# Mutating a minibinder against a putative pre-16S rRNA nuclease

An isoleucine on a target loop, surrounded by the binder's aromatic rings, marked this site on a putative pre-16S rRNA nuclease from Alphaproteobacteria. The binder was a 63-residue design with two helices. All structures here were modelled, and all effects on binding were computed from them rather than measured.

Target sequence: MDATNPAELAQFADALQGSGRLLGIDLGTKTIGLAISDENWAISSPVRTIKRTKFTPDVQAMLEFATAERVSGIVIGLPLNMDGSEGPRAQSSRAFARNLSRLTELPIQLWDESLSTSEALEGVSAKKAAQMKADGKLDALAASLILQGCCDAMRALPPR

Starting design: DDDDDDDDEDEESEEERELLEAAREEYEAFAKYFRKHSDGFGESEVDEYLEEWFRGFMKVLLQ

This is the structural model for those sequences.
């Protein structure tokens, strides 16, 4: 099963010229989870969760962080339905990415988060997951899982 | 409220223990995922990457 368009991912990798730190983003209704990768797309790490206010100041804060960390590309989770169709959350994520692309030169990749997040949360008790979610910790974790899935796929691309 | 626990200055340590247990469960889930997708890395590299992920995760949880 393809989690994203392979031609789109290859174009993203080409724009990065084969390496570069990535910023991973999990968009919530009230929060944005952030993660960051190494330059060789081996591993992601959770960074933090920020509280959403308005688009422009939130994005400016994110881009300031991206500059400070020398980020070369942005990966945004695309929350597809289990059957692969798009609901309102996926449409909101696409709109966010489109608007973000007007404020930065960094390449942006949407990434289907459904399989990576589900597999990585397998085995965590519902009580503990609810506690971490209430503390806002799951947003940054989810961002790292989204980013890790994209990193794994980038490493698996044939040489171009 | 918890005045009876004055002799146990380690209430933070019990909360830390519960947080570490939740973090360990999530680490094990992530490690299972990462090993499944890490055919190009040696065993030492996998362990070092997982330690890096876990350190980042713990910083998030403890802040």
């Amino acid at each position: 099963m393809d989690a994203t368009n392979p031609a789109e991912l290859a174009q993203f990798a080409d724009a990065l010229q084969g390496s570069g730190r990535l910023l991973g983003i999990d968009l919530g209704t009230k929060t944005i989870g952030l993660a960051i990768s190494d330059e060789n797309w081996a591993i992601s790490s959770p960074v933090r969760t920020i509280k959403r206010t308005k688009f422009t100041p939130d994005v400016q804060a994110m881009l300031e962080f991206a500059t400070a960390e020398r980020v070369s590309g942005i990966v945004i989770g695309l929350p597809l339905n289990m059957d692969g169709s798009e609901g309102p959350r996926a449409q909101s994520s696409r709109a966010f990415a489109r608007n973000l692309s007007r404020l930065t030169e960094l390449p942006i990749q949407l990434w289907d988060e459904s399989l990576s997040t589900s597999e990585a949360l397998e085995g965590v008790s519902a009580k503990k997951a609810a506690q971490m979610k209430a503390d806002g910790k799951l947003d940054a974790l989810a961002a790292s899982l989204i980013l890790q899935g994209c990193c794994d796929a980038m490493r698996a691309l044939p040489p171009r | 409220d918890d005045d009876d626990d004055d002799d146990d200055e380690d209430e933070e340590s019990e909360e830390e223990r519960e947080l570490l247990e939740a973090a360990r469960e999530e680490y094990e889930a992530f490690a299972k995922y990462f090993r499944k997708h890490s055919d190009g890395f040696g065993e030492s590299e996998v362990d070092e990457y997982l330690e890096e992920w876990f350190r980042g995760f713990m910083k998030v949880l403890l802040q």

That isoleucine, target Ile43, met Phe30 and Phe34 from the binder's first helix and Tyr49 and Trp53 from its second. A script chose the mutations, and each candidate was built on and compared with the best design so far.

## 1. Lys36Asn + Trp53Leu

Lys36Asn + Trp53Leu ranked far lower than the starting design. Binder Lys36 had formed a salt bridge with target Glu119, while Trp53 had covered target Ile43, Pro46 and Leu141 and hydrogen-bonded to Ser144. Asparagine lacks the charge and leucine the broad ring, but the complex could not be modelled reliably, leaving the cause uncertain.

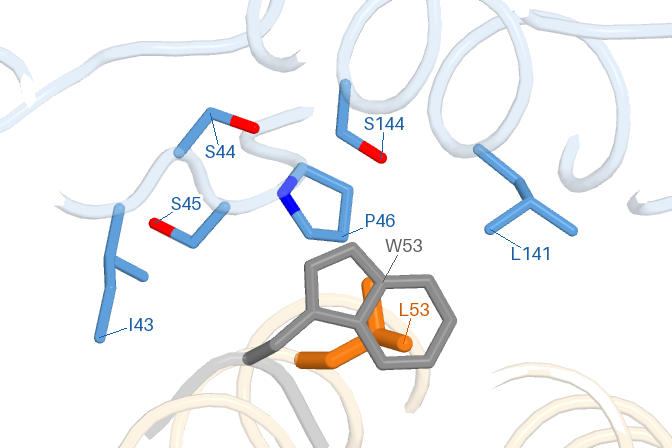
Trp53Leu, with the old side chain gray, the new one orange, and target residues including Ile43, Pro46, Leu141 and Ser144 blue. Throughout, dashed lines are the polar contacts of just the one model drawn; the text goes by what most predictions agree on, which may be fewer bonds.

## 2. Glu18Leu + Glu52Gln

Glu18Leu + Glu52Gln was predicted to bind more tightly and became the best design so far. In the first helix, Glu18 had lacked a steady partner, whereas Leu18 lay against target Lys128, plausibly using the lysine's hydrocarbon stem. Position 52 only grazed target Ile43 and Ser45 before and after, and binder Ala29 lost target Ala120. Neither mutation was tested alone.

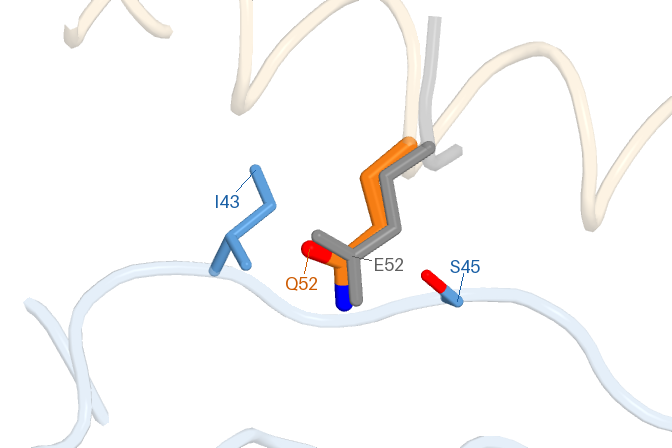
Glu52Gln beside target Ile43 and Ser45.

## 3. Glu15Ser + Leu18Phe + Glu25Lys + Phe41Trp

With Glu15Ser + Leu18Phe + Glu25Lys + Phe41Trp, predicted binding was greatly reduced. Previously, Glu15 had brushed target Gln131, Leu18 and Glu25 had met target Lys128 and Gly123 respectively, and Phe41, in the binder's loop, had rested on target Ala42 and Arg155. No trustworthy placement emerged to show which change mattered.

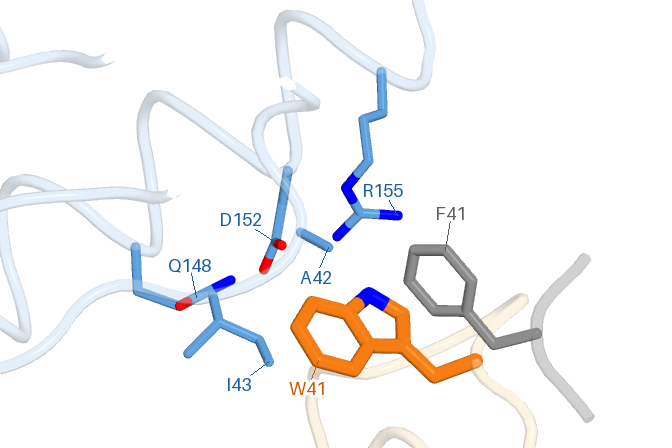
Phe41Trp near target Ala42, Asp152 and Arg155.

## 4. Leu18Trp + Leu61Ile

Leu18Trp + Leu61Ile left predicted binding essentially unchanged and was not kept. The larger Trp18 reached target Gln131 as well as Lys128. Near the binder's end, Ile61 preserved leucine's contact and backbone hydrogen bond with target Lys137. Contacts gained elsewhere, including binder Tyr33 with target Glu119, brought no net benefit.

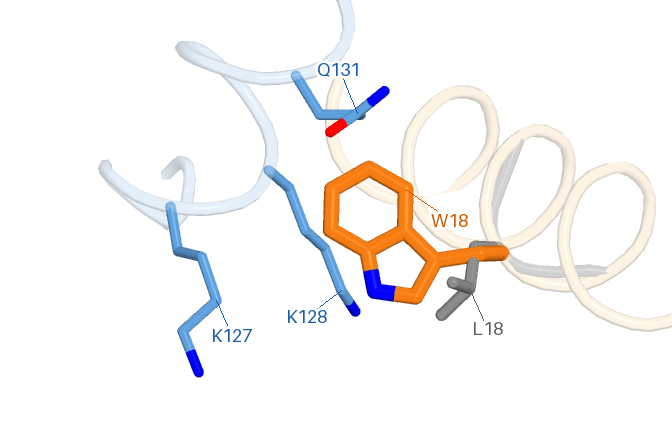
Leu18Trp with target Lys127, Lys128 and Gln131, the old binder superimposed on the new pose.

## 5. Glu26Asp + Leu61Ile

Glu26Asp + Leu61Ile was expected to be a much weaker binder. From the first helix, Glu26 had spanned target Ala120, Leu121 and Leu141, but Asp26 reached only Leu141. Ile61 again held target Lys137 and had been tolerated in candidate 4, so suspicion fell on aspartate, whose short, charged side chain probably suited this nonpolar patch poorly.

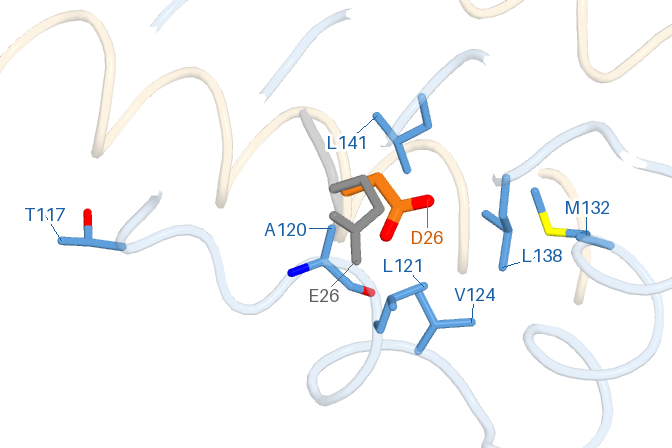
Glu26Asp facing target Ala120, Leu121 and Leu141.

## 6. Glu11Ser + Phe41Asn

Glu11Ser + Phe41Asn ranked far below the best design so far. Position 11 had no stable target partner in either form. In the binder's loop, Asn41 gave up phenylalanine's contacts with target Ala42 and Arg155. Losing that ring was the likelier cause, and a regained salt bridge between binder Lys36 and target Glu119 did not compensate.

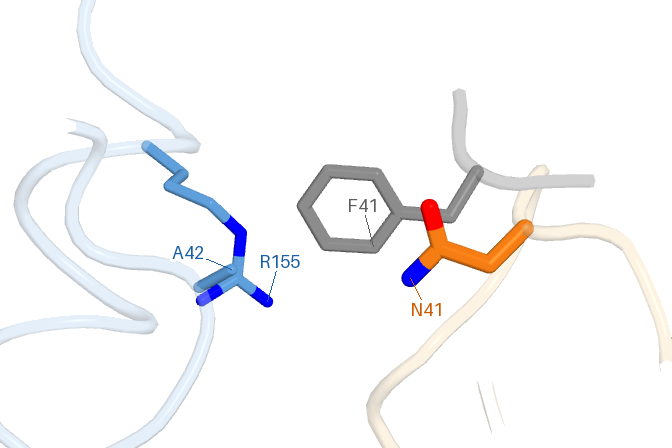
Phe41Asn next to target Ala42 and Arg155.

## 7. Glu26Val + Gly56Ala

Glu26Val + Gly56Ala improved predicted binding, and both mutations were carried forward. Val26 retained target Leu141 and exchanged Ala120 and Leu121 for Val124 and Met132, placing a nonpolar side chain among nonpolar neighbours. Ala56 only skimmed target Ser45 and Pro46, although replacing glycine may have steadied the second helix. Either could have helped, despite binder Trp53 losing its hydrogen bond to target Ser144.

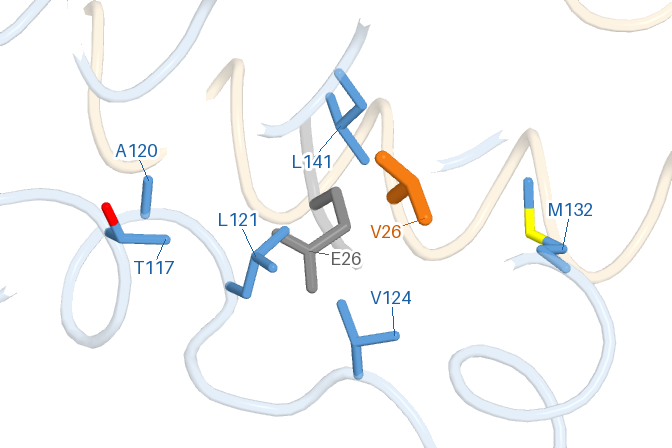
Glu26Val among target Leu121, Val124, Met132 and Leu141.

## 8. Glu21Gln + Glu25Leu + Val26Tyr + Lys36Asn

Glu21Gln + Glu25Leu + Val26Tyr + Lys36Asn ranked about level with candidate 7 and was set aside. Both glutamates' salt bridges to target Lys128 disappeared, and Asn36 made a hydrogen bond to target Glu119 in place of a salt bridge. Meanwhile, Leu25 lay against target Lys128 and Met132, and Tyr26 spread across target Met132, Leu138, Leu141 and Ala142. Added packing may have offset the lost charge pairs.

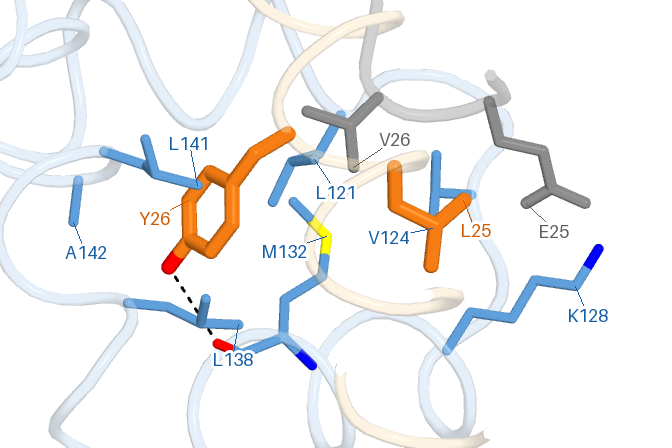
Val26Tyr and Glu25Leu with target Lys128, Met132, Leu138 and Leu141.

## 9. Ala22Trp + Phe30Val

Ala22Trp + Phe30Val was predicted to bind far more weakly. Trp22 added target Val124, Ala129 and Leu138 to alanine's contacts, but the neighbouring salt bridges to target Lys128 broke. Phe30 had reached target Ile43, Leu145 and Gln148, whereas Val30 merely brushed target Ala120 and Leu145. A gap at position 30, crowding at 22, or both could account for the drop.

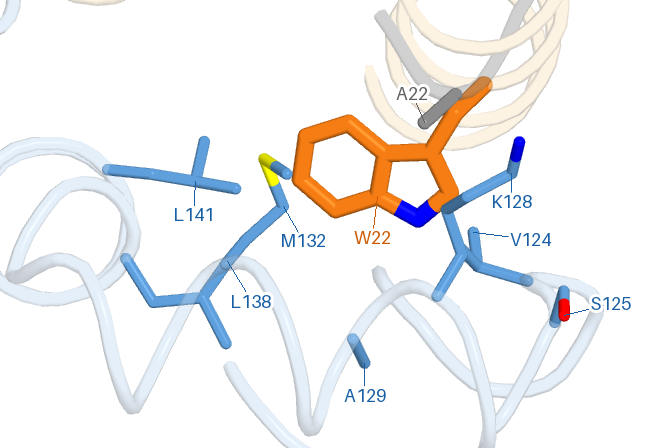
Ala22Trp near target Val124, Lys128, Met132 and Leu138.

## 10. Phe34Tyr + Phe57Leu

After Phe34Tyr + Phe57Leu, predicted binding was about the same, so candidate 7 stood. Tyr34 kept target Ile43 and Gln148 and added a hydrogen bond to the backbone of Ala42. In the second helix, Leu57 still met target Pro46 and Leu141, suggesting that a ring was dispensable there.

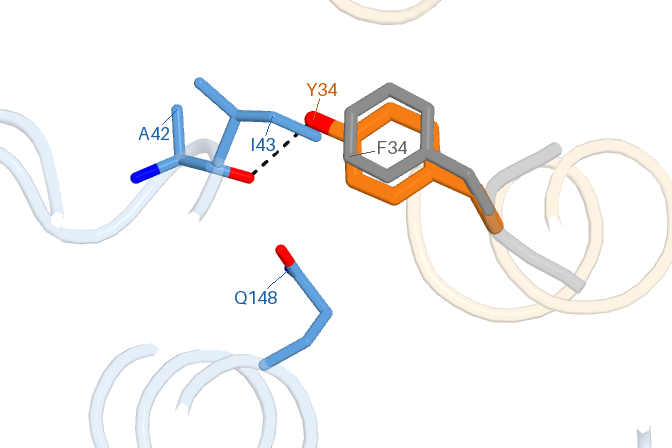
Phe34Tyr beside target Ala42, Ile43 and Gln148.

## 11. Trp53His + Phe57Leu

Trp53His + Phe57Leu ranked lower. His53 retained target Ile43 and a hydrogen bond to the Ser44 backbone but lost Pro46 and Leu141, and Leu57 now scarcely reached target Pro46. Since Leu57 had been tolerated in candidate 10, the smaller, more polar ring at 53 was the likelier problem, perhaps compounded by shrinking its neighbour.

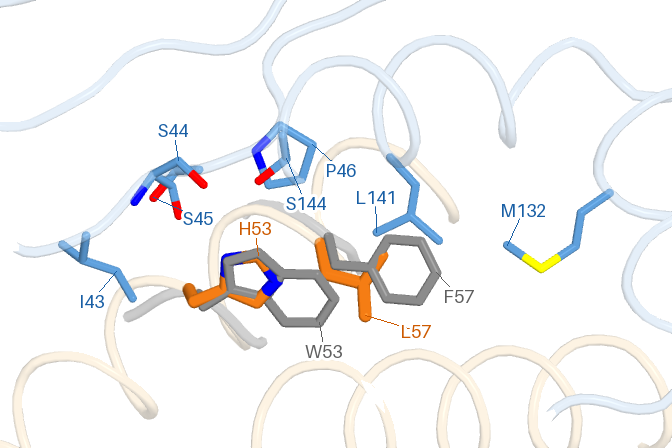
Trp53His and Phe57Leu with target Ile43, Ser44, Pro46 and Leu141.

## 12. Glu21Gln + Phe34Tyr

Glu21Gln + Phe34Tyr made little difference to predicted binding and was not adopted. Gln21 lost the salt bridge to target Lys128, while Tyr34 again hydrogen-bonded to the backbone of target Ala42. Together with candidates 8 and 10, this suggested that neither polar interaction was decisive.

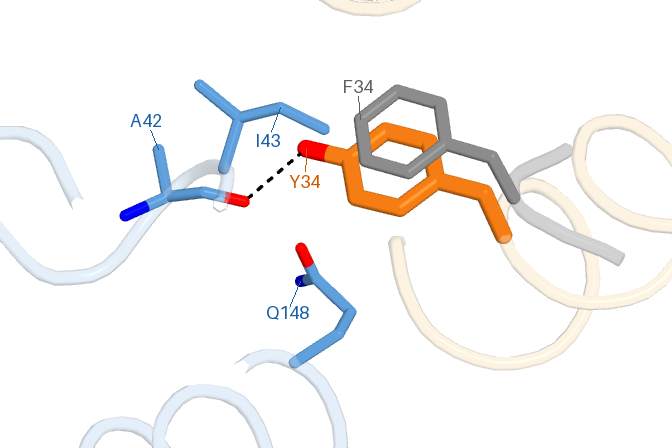
Phe34Tyr and the target residues Ala42, Ile43 and Gln148.

## 13. Tyr33His + Phe34Asn + Lys36Asn + Val60Ala

Tyr33His + Phe34Asn + Lys36Asn + Val60Ala sharply reduced predicted binding. Tyr33 had hydrogen-bonded to target Asp152, Phe34 had covered target Ile43 and Gln148, Lys36 had paired with target Glu119, and Val60 had sat against target Pro46, Val47 and Ala140. Every replacement was smaller, possibly stripping away too much surface, but no dependable bound structure was available to check this.

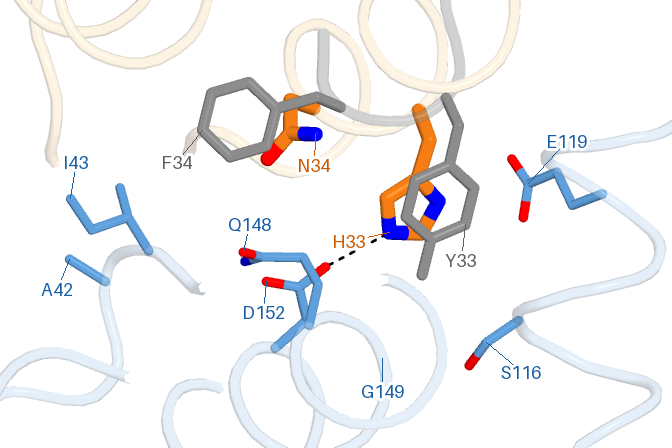
Tyr33His and Phe34Asn near target Ile43, Glu119, Gln148 and Asp152.

## 14. Glu25Asp + Leu50Phe

Glu25Asp + Leu50Phe was expected to be a far weaker binder. Asp25 kept the salt bridge to target Lys128 and met Val124, but lost the hydrogen bond to the Ser125 backbone. Leu50 had grazed target Ile43, and Phe50 found no lasting target partner. Binder Ala29, Trp53 and Leu61 also shed contacts, though these changes did not clearly explain so large a fall.

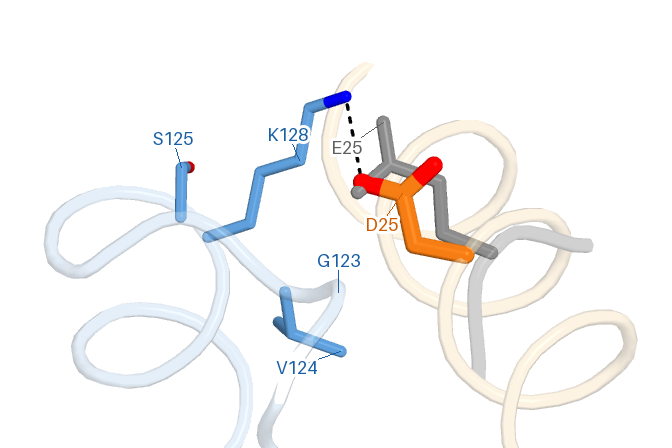
Glu25Asp beside target Val124, Ser125 and Lys128.

## 15. Leu19Phe + Val26Ile + Ala29Leu + Phe30Val

Leu19Phe + Val26Ile + Ala29Leu + Phe30Val ranked much lower. Along the first helix, Phe19 gained target Met132 as Ile26 lost it, and Leu29 met target Ala120 and Val124 instead of Leu121. Val30 held target Leu145 but missed Ile43 and Gln148. The echo of candidate 9 implicated the missing Phe30 ring, although that mutation was never isolated.

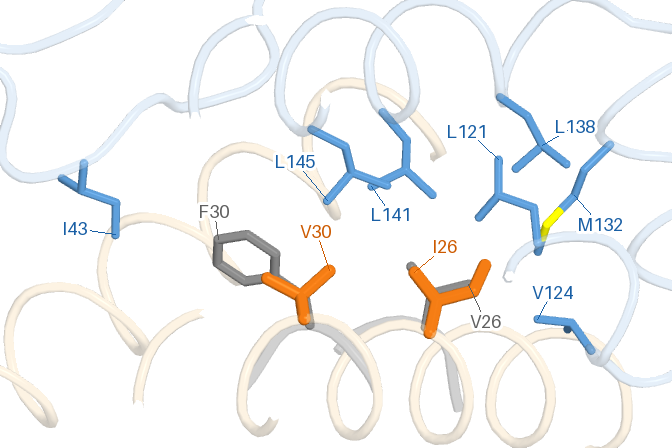
Val26Ile and Phe30Val with target Ile43, Val124, Leu141 and Leu145.

## 16. Asp2Ser + Glu25Ile + Phe54His + Phe57Leu

Asp2Ser + Glu25Ile + Phe54His + Phe57Leu was predicted to bind more tightly and replaced candidate 7. Ile25 traded polar links to target Ser125 and Lys128 for packing against Gly123 and Val124, a loop surface that plausibly suited its nonpolar branches. Positions 2 and 54 remained without steady target contacts, and Leu57 only brushed target Pro46 and Leu141. Elsewhere, binder Glu15 gained a hydrogen bond to target Gln131, and binder Leu18 and Leu19 settled against target Lys128. No single mutation could be credited.

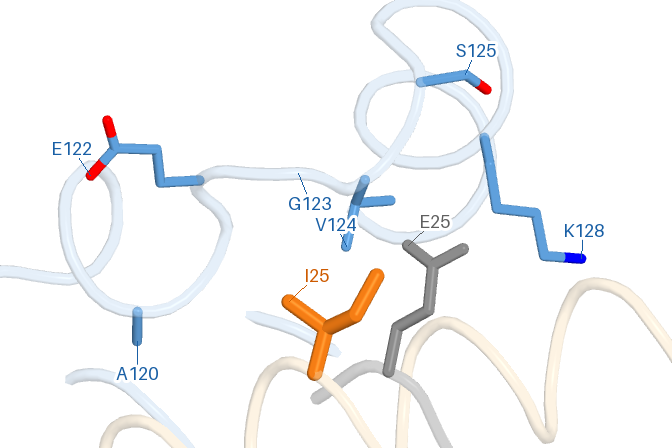
Glu25Ile near target Gly123, Val124, Ser125 and Lys128.

## The final design and the target's preferences

Candidate 16 was the best overall and ranked far higher than the start. It carried Asp2Ser + Glu18Leu + Glu25Ile + Glu26Val + Glu52Gln + Phe54His + Gly56Ala + Phe57Leu, and its interface was modelled with confidence.

Final design: DSDDDDDDEDEESEEERLLLEAARIVYEAFAKYFRKHSDGFGESEVDEYLEQWHRALMKVLLQ

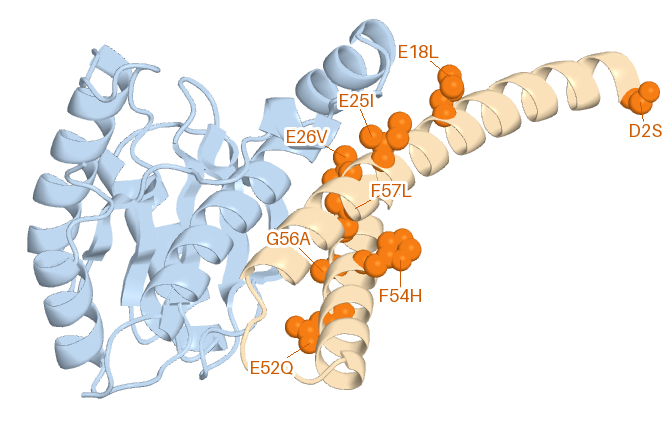
The whole final complex, with the target pale blue, the binder pale orange, and side chains that differ from the start as orange spheres.

The predictions favored an aromatic core around target Ile43, especially binder Phe30 and Trp53, with binder Phe41 covering target Ala42 and Arg155. Binder position 34 accepted phenylalanine or tyrosine, and 57 accepted leucine. Binder Tyr33, His37, Tyr49 and Val60 also carried the interface, but none was tested individually.

Along the binder's first helix, the predictions favored designs with aliphatic side chains: Leu18 against target Lys128, Ile25 against target Gly123 and Val124, and Val26 against target Leu141. Extra bulk at binder position 18 or 26 showed no advantage. Because mutations always came in groups, these preferences remained inferences. The changes to avoid, on the same predicted evidence, were aspartate at binder position 25 or 26 and smaller replacements for the rings at 30, 41 and 53.